# Two helices on a kinase surface: which changes help?

The target is probable gluconokinase from Eutheria, an enzyme of the family that phosphorylates gluconate; the chain shown may be one domain of it.

Target sequence: MEAPGVLLVMGVSGSGKSTVGALLASKLGWKFYDADDYHSEENRIKMAKGVPLSDQDRIPWLCTLHDILLRDVALGQPVVLACSALKKTYRDILIRGGSDAPLKSDDSAKEPLAGGKLLVVYLCGSFDIIYGRLLQRKGHFMPPELLQSQFSILEPPSAPENFIQVSVDKSLPEITAAVMEALK

The site combines a greasy patch with a polar, largely basic rim. Target Ala22, Leu23, Leu172 and Pro173 supply most of the grease, with Phe32 at one edge. Around them lie Thr19, Ser26, Ser171 and Thr176, the positive side chains of Lys27, Lys31, Arg137 and Lys138, and the exposed backbone near Trp30.

The binder is a 65-residue minibinder. Two of its helices face the target: helix 1 carries Ile21, Gln25, Leu29, Ile32, Lys38 and Asn39, and helix 2 carries Glu44, Asp45, Phe48, Val49, Val52 and Val56.

Starting binder sequence: MKKKKKKKKLTKKEKEKQIEIYKQQLKALEKIYKNLLKNGGKKEDLDFVLPVYEYVEKQYEKAVN

In silico complex, binder last:
Amino acid sequence: MEAPGVLLVMGVSGSGKSTVGALLASKLGWKFYDADDYHSEENRIKMAKGVPLSDQDRIPWLCTLHDILLRDVALGQPVVLACSALKKTYRDILIRGGSDAPLKSDDSAKEPLAGGKLLVVYLCGSFDIIYGRLLQRKGHFMPPELLQSQFSILEPPSAPENFIQVSVDKSLPEITAAVMEALK
Amino acid sequence: MKKKKKKKKLTKKEKEKQIEIYKQQLKALEKIYKNLLKNGGKKEDLDFVLPVYEYVEKQYEKAVN
């Protein structure tokens, strides 16, 4: 059985997605994308004001990321993507695209990121732990309401999604080791 | 299991792409290390990140030479 070609490192702001994702990509020799680099100017303005993004705000962004993943996988380039991906529908867009998926059609043979090709790495932590980390970060501020809104929409991955869950309380070597074990 | 590690000869374009990937990785790892130092990160995490940075730095140097 072949290992996944995409790692999706997901979690709320402050969970360590970019840190863990960049470390994993470096250790694997894979390409790293931070989904936040791909937001539109409009989305960046909203986030700078502490305004939560809507589904309509997120859909074009997720579609762009999906296209990047498809392109790189088709070229044989494995990738790590750090992306909040908080709802199942967002993860579905990353895997299947934002066009109306065939609601009644077979979805297995024509979805190159399905069937275990993408592994979700969910960085899990309580609001208090993650907010405490955000308060300690110098030069960064995130209104607590924005983090609260992320927790309110969070749909943790669940079977049959291909995922592992790792606590944000673990050290970087422990998180990395858990992910590397899951890739075997 | 034998590793699925692949040593494949890269085209010129693929080498340039890989060099850019290493540059991005080094920049990200440097930021991670500096942020850990600035924000009182655990010694265990610092000791983990530094060898990763050094490894990528060596790969970058090989790719540009």

The structures and effects described here are plausible model predictions, and none has been verified by experiment. Each variant is compared with the reference, the best design so far, which at first is the starting binder.

## 1. I32L/E44R/F48Y

With I32L/E44R/F48Y, is binding to the target tightened or loosened? In the reference, Ile32 rests against target Thr19. Glu44 hydrogen-bonds to target Ser171 and also touches Pro173, while Phe48 sits among target Leu23, Leu172, Pro173 and Thr176.

Prediction: Loosened, by the look of it, and by a wide margin. The model finds no dependable placement for the variant, so no new contacts can be read. Arg44 reverses the charge of Glu44 and probably cannot replace its contacts, but the three changes come together and none can be singled out. The reference stays.

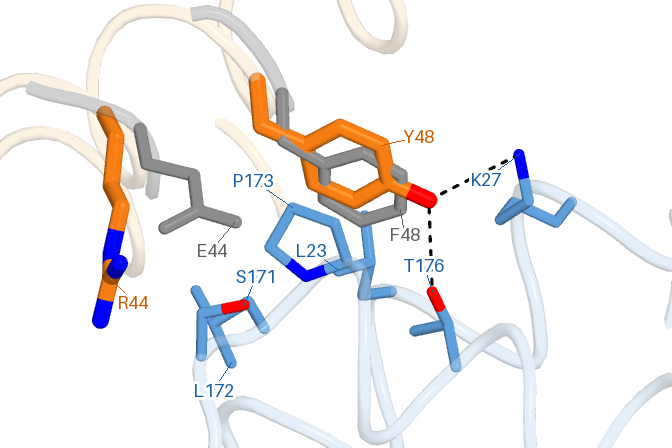
F48Y and E44R beside target Leu23, Lys27, Ser171, Leu172, Pro173 and Thr176, with the old side chains in gray, the new ones in orange and the target's residues in blue. In every panel, a dashed line is a polar contact in that particular model; the text counts only contacts that most of the models share.

## 2. K3H/A28I

Would K3H/A28I tighten or loosen the grip on the target? Lys3, in the tail before helix 1, has no steady contact with the target. Ala28, on helix 1, only grazes target Ala22.

Prediction: Tighten it. His3 still reaches nothing, but Ile28 now lies against target Phe32. A larger hydrophobic side chain probably covers that aromatic ring better than a methyl group can, though the two changes are not tested apart. Both carry forward into the new reference.

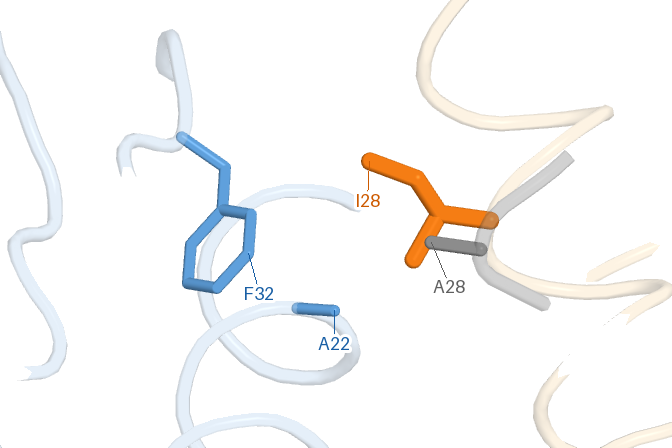
A28I beside target Ala22 and Phe32.

## 3. K17Y/Q25L/E44Y/D45I

Determine whether binding rises after K17Y/Q25L/E44Y/D45I. Lys17 grazes target Gln77. Gln25 hydrogen-bonds to the backbone of target Ala25 and Trp30 and rests on Ser26. Glu44 bonds to target Ser171, with the like charge of Glu174 nearby, and Asp45 bonds to the backbone of Leu172.

Prediction: No, it falls, and steeply. The binder settles in a different pose, in which none of the four new side chains keeps a steady contact. Leu25 and Ile45 have no polar group with which to replace the lost hydrogen bonds, which may contribute. The reference is unchanged.

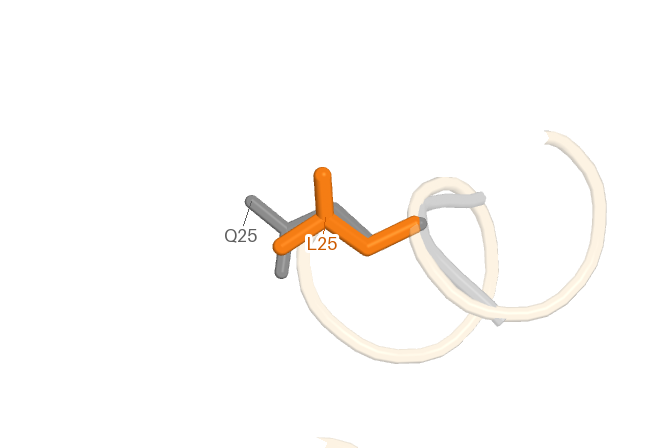
Q25L, with the old binder laid onto the new pose and no target residue close enough to be drawn.

## 4. F48L/V49A

We would like to know, if possible, whether the F48L/V49A variant should be considered a downgrade from the running best. Both positions are on helix 2. Phe48 fills the space among target Leu23, Leu172, Pro173 and Thr176, and Val49 also leans on Leu23.

Prediction: Yes, a large downgrade. The modelled complex loses its well-defined arrangement, leaving no contacts to compare. Both changes shrink a hydrophobic side chain, so the pair may simply offer too little greasy surface here; which one matters more is not shown. The reference stays.

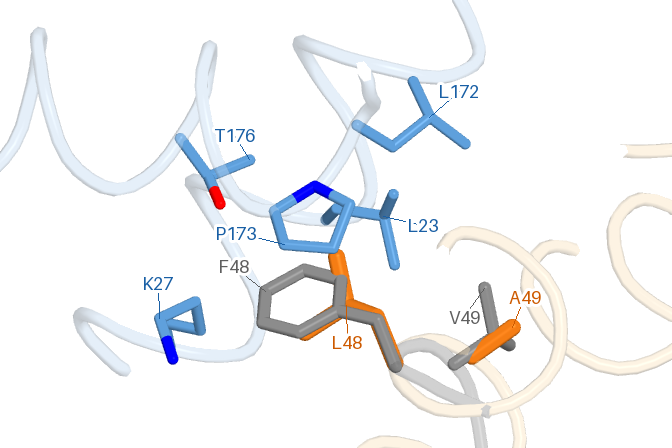
F48L and V49A beside target Leu23, Lys27, Leu172, Pro173 and Thr176.

## 5. I21Y/I32R/K38Y/E44R

With I21Y/I32R/K38Y/E44R, is binding to the target tightened or loosened? On helix 1, Ile21 lies along target Lys31, Ile32 against Thr19 and Lys38 against Lys138. On helix 2, Glu44 holds target Ser171 and touches Pro173.

Prediction: Loosened, by the look of it, and heavily. Again the model cannot commit to a binding pose. Arg32 puts a charge where a hydrophobic side chain had been in contact, a likely poor exchange, but four simultaneous changes leave the blame shared. The reference does not move.

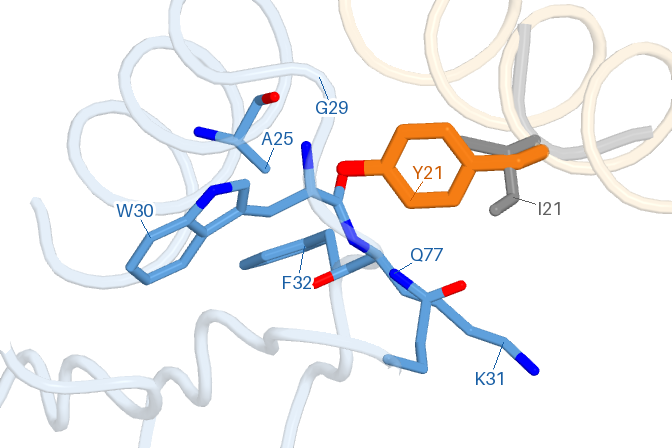
I21Y, laid onto the earlier design's pose, beside target Ala25, Gly29, Trp30, Lys31, Phe32 and Gln77.

## 6. Q25M/E44Y/D45R

Would Q25M/E44Y/D45R tighten or loosen the grip on the target? All three old side chains make hydrogen bonds: Gln25 to the backbone of target Ala25 and Trp30, Glu44 to Ser171, and Asp45 to the backbone of Leu172.

Prediction: Loosen it, by a great deal. No trustworthy pose emerges. The variant gives up three polar side chains that were all in use, and their replacements differ in size, charge or polarity, so the old bonds are probably not restored. The changes are not separated, and the reference stands.

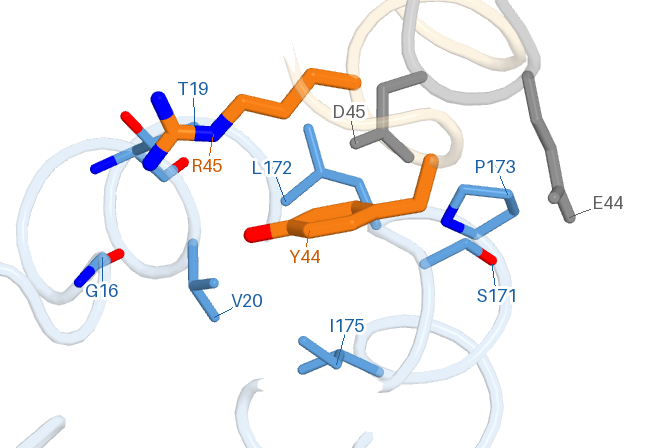
E44Y and D45R, laid onto the earlier design's pose, beside target Gly16, Thr19, Val20, Ser171, Leu172, Pro173 and Ile175.

## 7. Q24N/L36K/K42R/V52I

Determine whether binding rises after Q24N/L36K/K42R/V52I. Gln24 and Leu36, on helix 1, only brush target Phe32 and Leu172. Lys42, in the loop between the helices, hydrogen-bonds to the backbone of target Asp169, near the like charge of Arg133. Val52, on helix 2, touches target Leu23 and Lys27.

Prediction: No, it falls sharply. Yet much of the interface survives: Asn24 and Lys36 brush the same residues, and Arg42 keeps its bond to Asp169. Ile52 keeps Lys27 but loses Leu23, and the unchanged Val56 loses Ser26. These small losses do not fully explain so large a drop. The reference is kept.

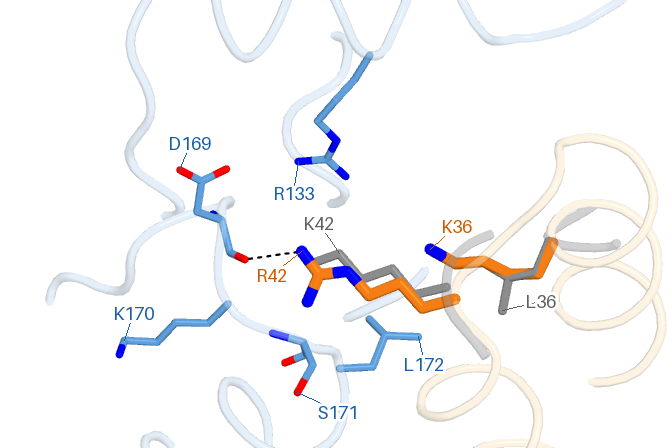
K42R and L36K beside target Arg133, Asp169, Lys170, Ser171 and Leu172.

## 8. I32L/N39Q/F48K/V49P

We would like to know, if possible, whether the I32L/N39Q/F48K/V49P variant should be considered a downgrade from the running best. Ile32 touches target Thr19, and Asn39, at the end of helix 1, hydrogen-bonds to the backbone of Lys138. Phe48 sits among Leu23, Leu172, Pro173 and Thr176, and Val49 meets Leu23.

Prediction: Yes, a severe downgrade. The model gives no clear picture of how this variant would sit. Lys48 places a positive charge in a mostly hydrophobic pocket, which is a plausible cause, though not an isolated one. The reference remains.

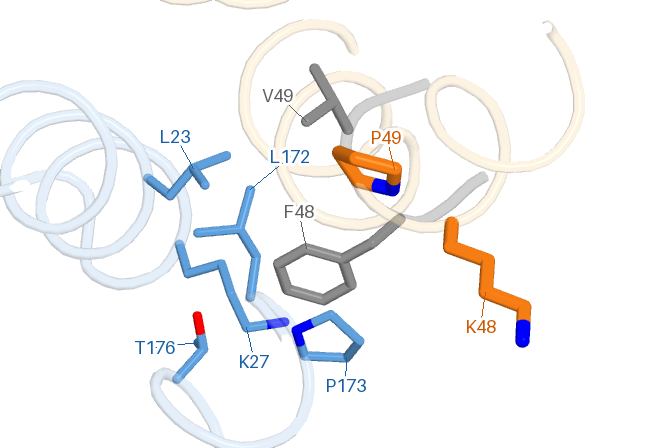
F48K and V49P, laid onto the earlier design's pose, beside target Leu23, Lys27, Leu172, Pro173 and Thr176.

## 9. Q24Y/Q25R/L29N/V56I

With Q24Y/Q25R/L29N/V56I, is binding to the target tightened or loosened? Gln24 brushes target Phe32, and Gln25 bonds to the backbone of Ala25 and Trp30. Leu29 on helix 1 and Val56 on helix 2 both rest on target Ser26.

Prediction: Loosened, by the look of it, and badly. The placement becomes too uncertain to interpret. Asn29 swaps a hydrophobic contact for a polar side chain, which may weaken the middle of helix 1, but the other three changes could matter as much. The reference stays.

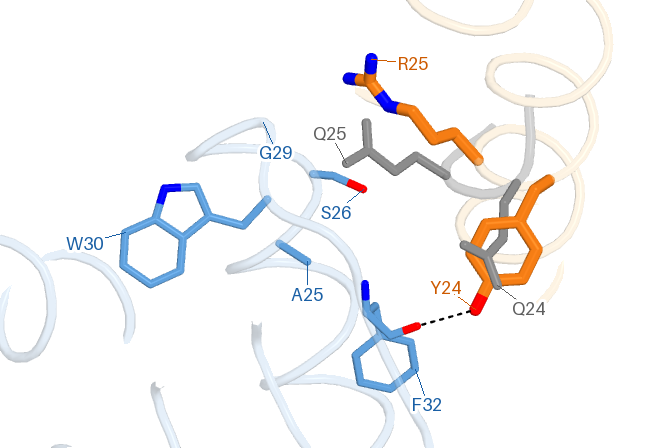
Q25R and Q24Y beside target Ala25, Ser26, Gly29, Trp30 and Phe32.

## 10. I32V/K38R

Would I32V/K38R tighten or loosen the grip on the target? Ile32 lies against target Thr19, and Lys38 against Lys138.

Prediction: Neither, likely. Val32 keeps the contact with Thr19, while Arg38 only skims Lys138. Both exchanges preserve the character of the side chain, hydrophobic at 32 and positive at 38, which probably explains the small effect. With no clear gain, neither change is carried forward.

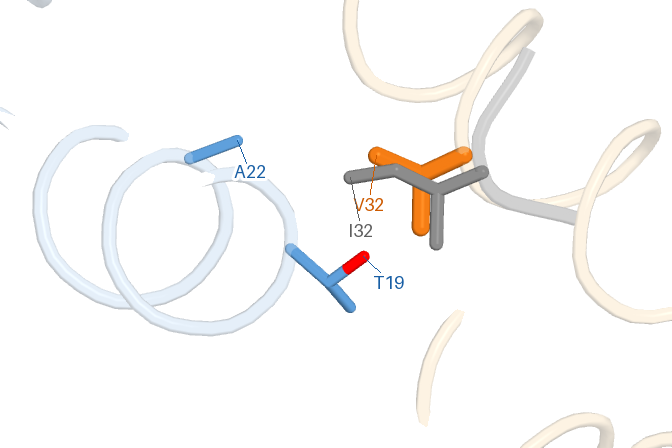
I32V beside target Thr19 and Ala22.

## 11. I21S/I28S/I32V

Determine whether binding rises after I21S/I28S/I32V. These three helix 1 residues lie against target Lys31, Phe32 and Thr19 respectively.

Prediction: No, it falls. Val32 holds on to Thr19, but Ser21 loses steady contact and Ser28 merely grazes Ala22 and Phe32. Nearby, Gln25 exchanges its bonds to the backbone of Ala25 and Trp30 for one to Ser26. Serine is small and polar, so it probably covers this surface poorly; the two serines are not tested apart. The reference stays.

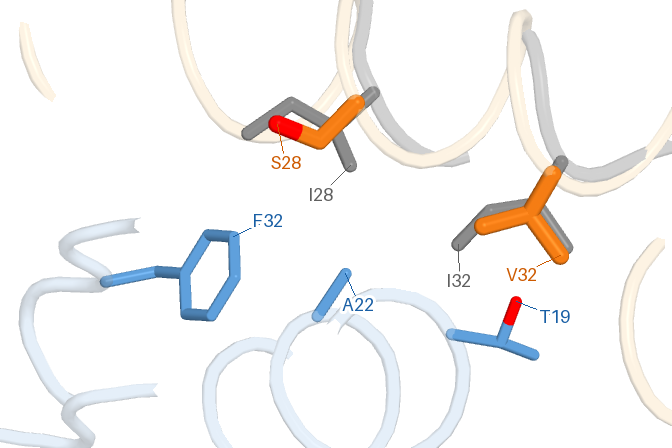
I32V and I28S beside target Thr19, Ala22 and Phe32.

## 12. Q24E/K38Y/F48L/Y55F

We would like to know, if possible, whether the Q24E/K38Y/F48L/Y55F variant should be considered a downgrade from the running best. Gln24 and Tyr55 make only slight contact, with target Phe32 and Ser26. Lys38 rests on Lys138, and Phe48 fills the pocket around Leu23, Leu172, Pro173 and Thr176.

Prediction: Yes, a steep downgrade. The model offers no reliable pose, and with four changes and no contacts to read, the cause stays open. The reference is unchanged.

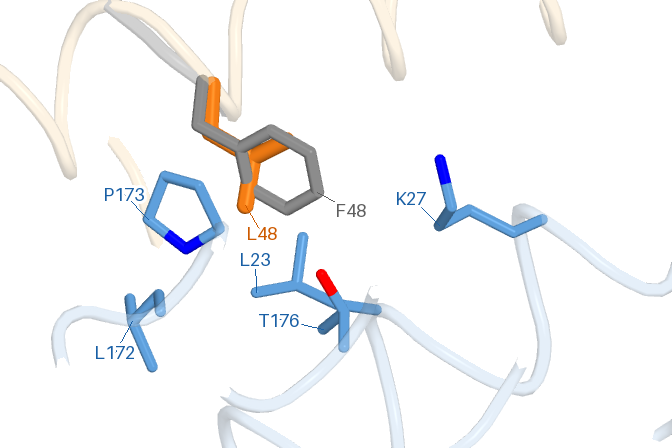
F48L beside target Leu23, Lys27, Leu172, Pro173 and Thr176.

## 13. M1Q/K2Y

With M1Q/K2Y, is binding to the target tightened or loosened? Both residues belong to the tail before helix 1, and neither has a steady contact with the target.

Prediction: Seemingly neither. Gln1 and Tyr2 remain out of steady contact too, which fits the flat result. The reference keeps Met1 and Lys2.

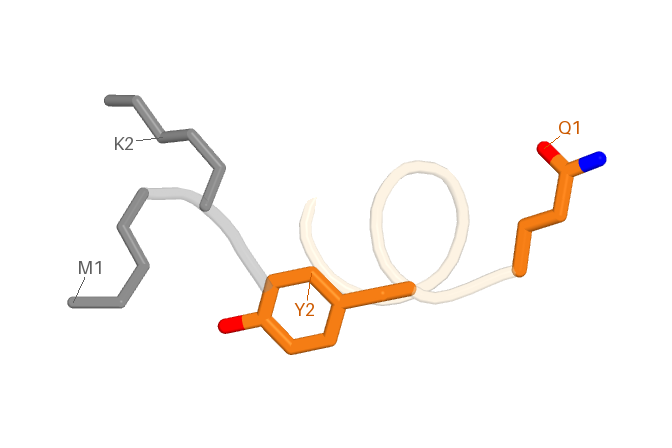
K2Y and M1Q, with the old binder laid onto the new pose and no target residue close enough to be drawn.

## 14. M1Q/K5F/Q25N/F48L

Would M1Q/K5F/Q25N/F48L tighten or loosen the grip on the target? Met1 and Lys5 are tail residues without steady contacts. Gln25 bonds to the backbone of target Ala25 and Trp30 and rests on Ser26. Phe48 meets Leu23, Leu172, Pro173 and Thr176.

Prediction: Tighten it. Oddly, the direct contacts shrink a little: Asn25 keeps Ser26 and the bond to Trp30 but drops Ala25, Leu48 gives up Thr176, and Val49 loses its firm hold on Leu23. The tail still reaches nothing. The contacts therefore do not explain the gain. All four changes join the reference.

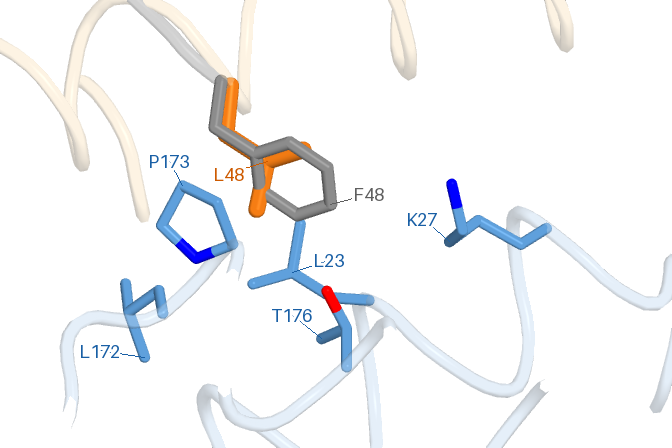
F48L beside target Leu23, Lys27, Leu172, Pro173 and Thr176.

## 15. K4H/L37K/L48Y

Determine whether binding rises after K4H/L37K/L48Y. Lys4 in the tail and Leu37 on helix 1 make no steady contact. Leu48 lies against target Leu23, Leu172 and Pro173.

Prediction: Yes, it rises. His4 and Lys37 stay out of contact, but Tyr48 keeps all three partners, regains Thr176 and adds a hydrogen bond to it. Tyr55 now rests on Lys27, while Asn25 loses its contact with Ser26. Tyrosine's aromatic ring and polar hydroxyl probably suit a pocket that is greasy with a polar edge, though the other two changes come along. All three are carried forward.

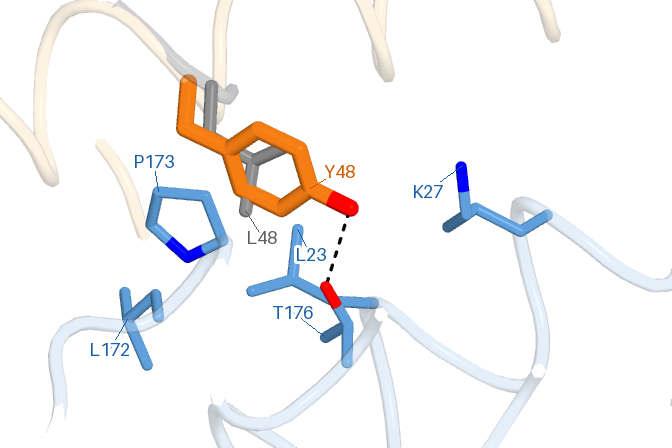
L48Y beside target Leu23, Lys27, Leu172, Pro173 and Thr176.

## 16. K2Y/N39D

We would like to know, if possible, whether the K2Y/N39D variant should be considered a downgrade from the running best. Lys2 touches nothing steadily. Asn39 lies against target Arg137 and hydrogen-bonds to the backbone of Lys138.

Prediction: No, essentially a lateral move. Tyr2 is still out of contact, and Asp39 keeps Arg137 but loses the bond to Lys138. A negative charge beside a positive one may offset that loss. The reference keeps Lys2 and Asn39.

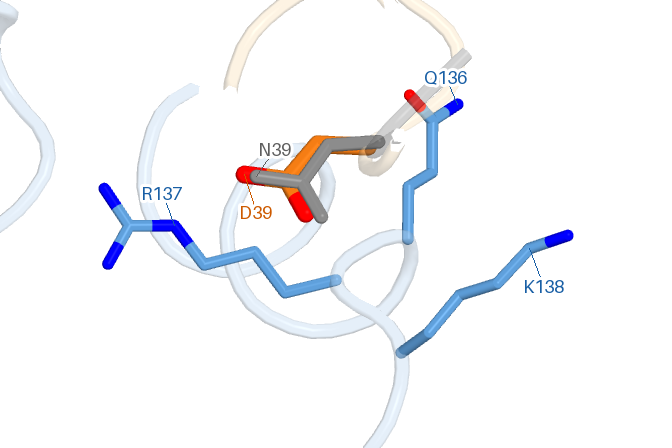
N39D beside target Gln136, Arg137 and Lys138.

## 17. N39D/Y48L/V49A

With N39D/Y48L/V49A, is binding to the target tightened or loosened? Asn39 holds target Arg137 and the backbone of Lys138. Tyr48 touches Leu23, Leu172, Pro173 and Thr176, with a hydrogen bond to Thr176, and Val49 grazes Leu23.

Prediction: Loosened, by the look of it, and by a large step. Asp39 keeps the bond to Lys138 but not Arg137. Leu48 loses Thr176 altogether, Ala49 touches nothing steadily, and Glu44 loses its bond to Ser171. The smaller, less polar pair at 48 and 49 probably holds helix 2 less well, but the share of each change is unknown. The reference stays.

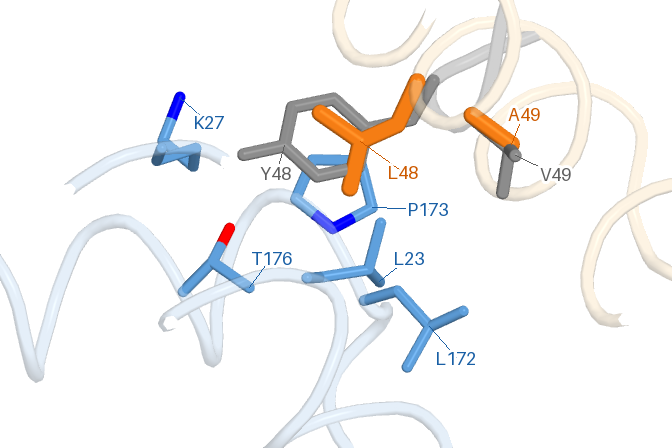
Y48L and V49A beside target Leu23, Lys27, Leu172, Pro173 and Thr176.

## The design that remains

The best design is the variant from section 15. It differs from the starting binder by M1Q, K3H, K4H, K5F, Q25N, A28I, L37K and F48Y, and it is predicted to bind far better, through a confidently modelled interface.

Final binder sequence: QKHHFKKKKLTKKEKEKQIEIYKQNLKILEKIYKNLKKNGGKKEDLDYVLPVYEYVEKQYEKAVN

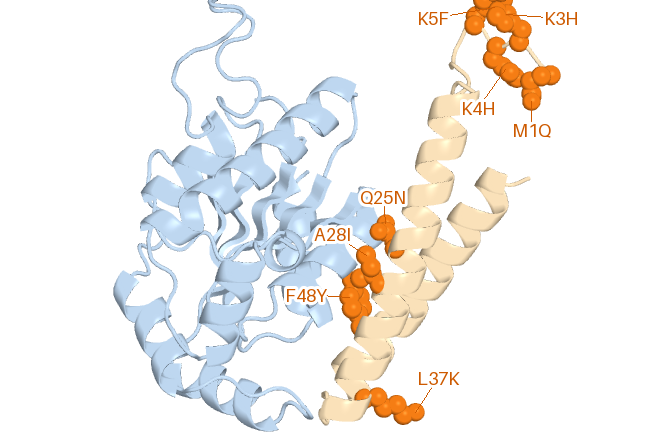
The whole final complex, with the target in pale blue, the binder in pale orange and the side chains that differ from the start as orange spheres.

## What this target wants from a binder

The predictions favor a large hydrophobic side chain at binder position 48, facing target Leu23, Leu172 and Pro173. Tyrosine looks best because it can also bond to Thr176, although Tyr48 and Leu48 both appear in failing combinations as well. Lysine there appears only in a failure.

Along helix 1, they favor hydrophobic residues at 21, 28, 29 and 32. Isoleucine at 28 covers target Phe32 where alanine and serine hardly touch it, and valine is tolerated at 32. At 25, glutamine or asparagine can bond to the backbone of Trp30; leucine, methionine and arginine appear only in losing groups. Lysine or arginine seems acceptable at 38, and asparagine is the safe choice at 39.

On helix 2, Glu44 and Asp45 are best left alone: every variant that replaces either is predicted to be much worse, though always alongside other changes. Valine at 49, 52 and 56 also looks worth keeping, on similarly mixed evidence.

Avoid charges in the greasy pocket, small polar residues on the hydrophobic face of helix 1, and the loss of side chains that already hydrogen-bond to the target. The tail before helix 1 makes no steady contact, so changes there are hard to justify by the interface alone.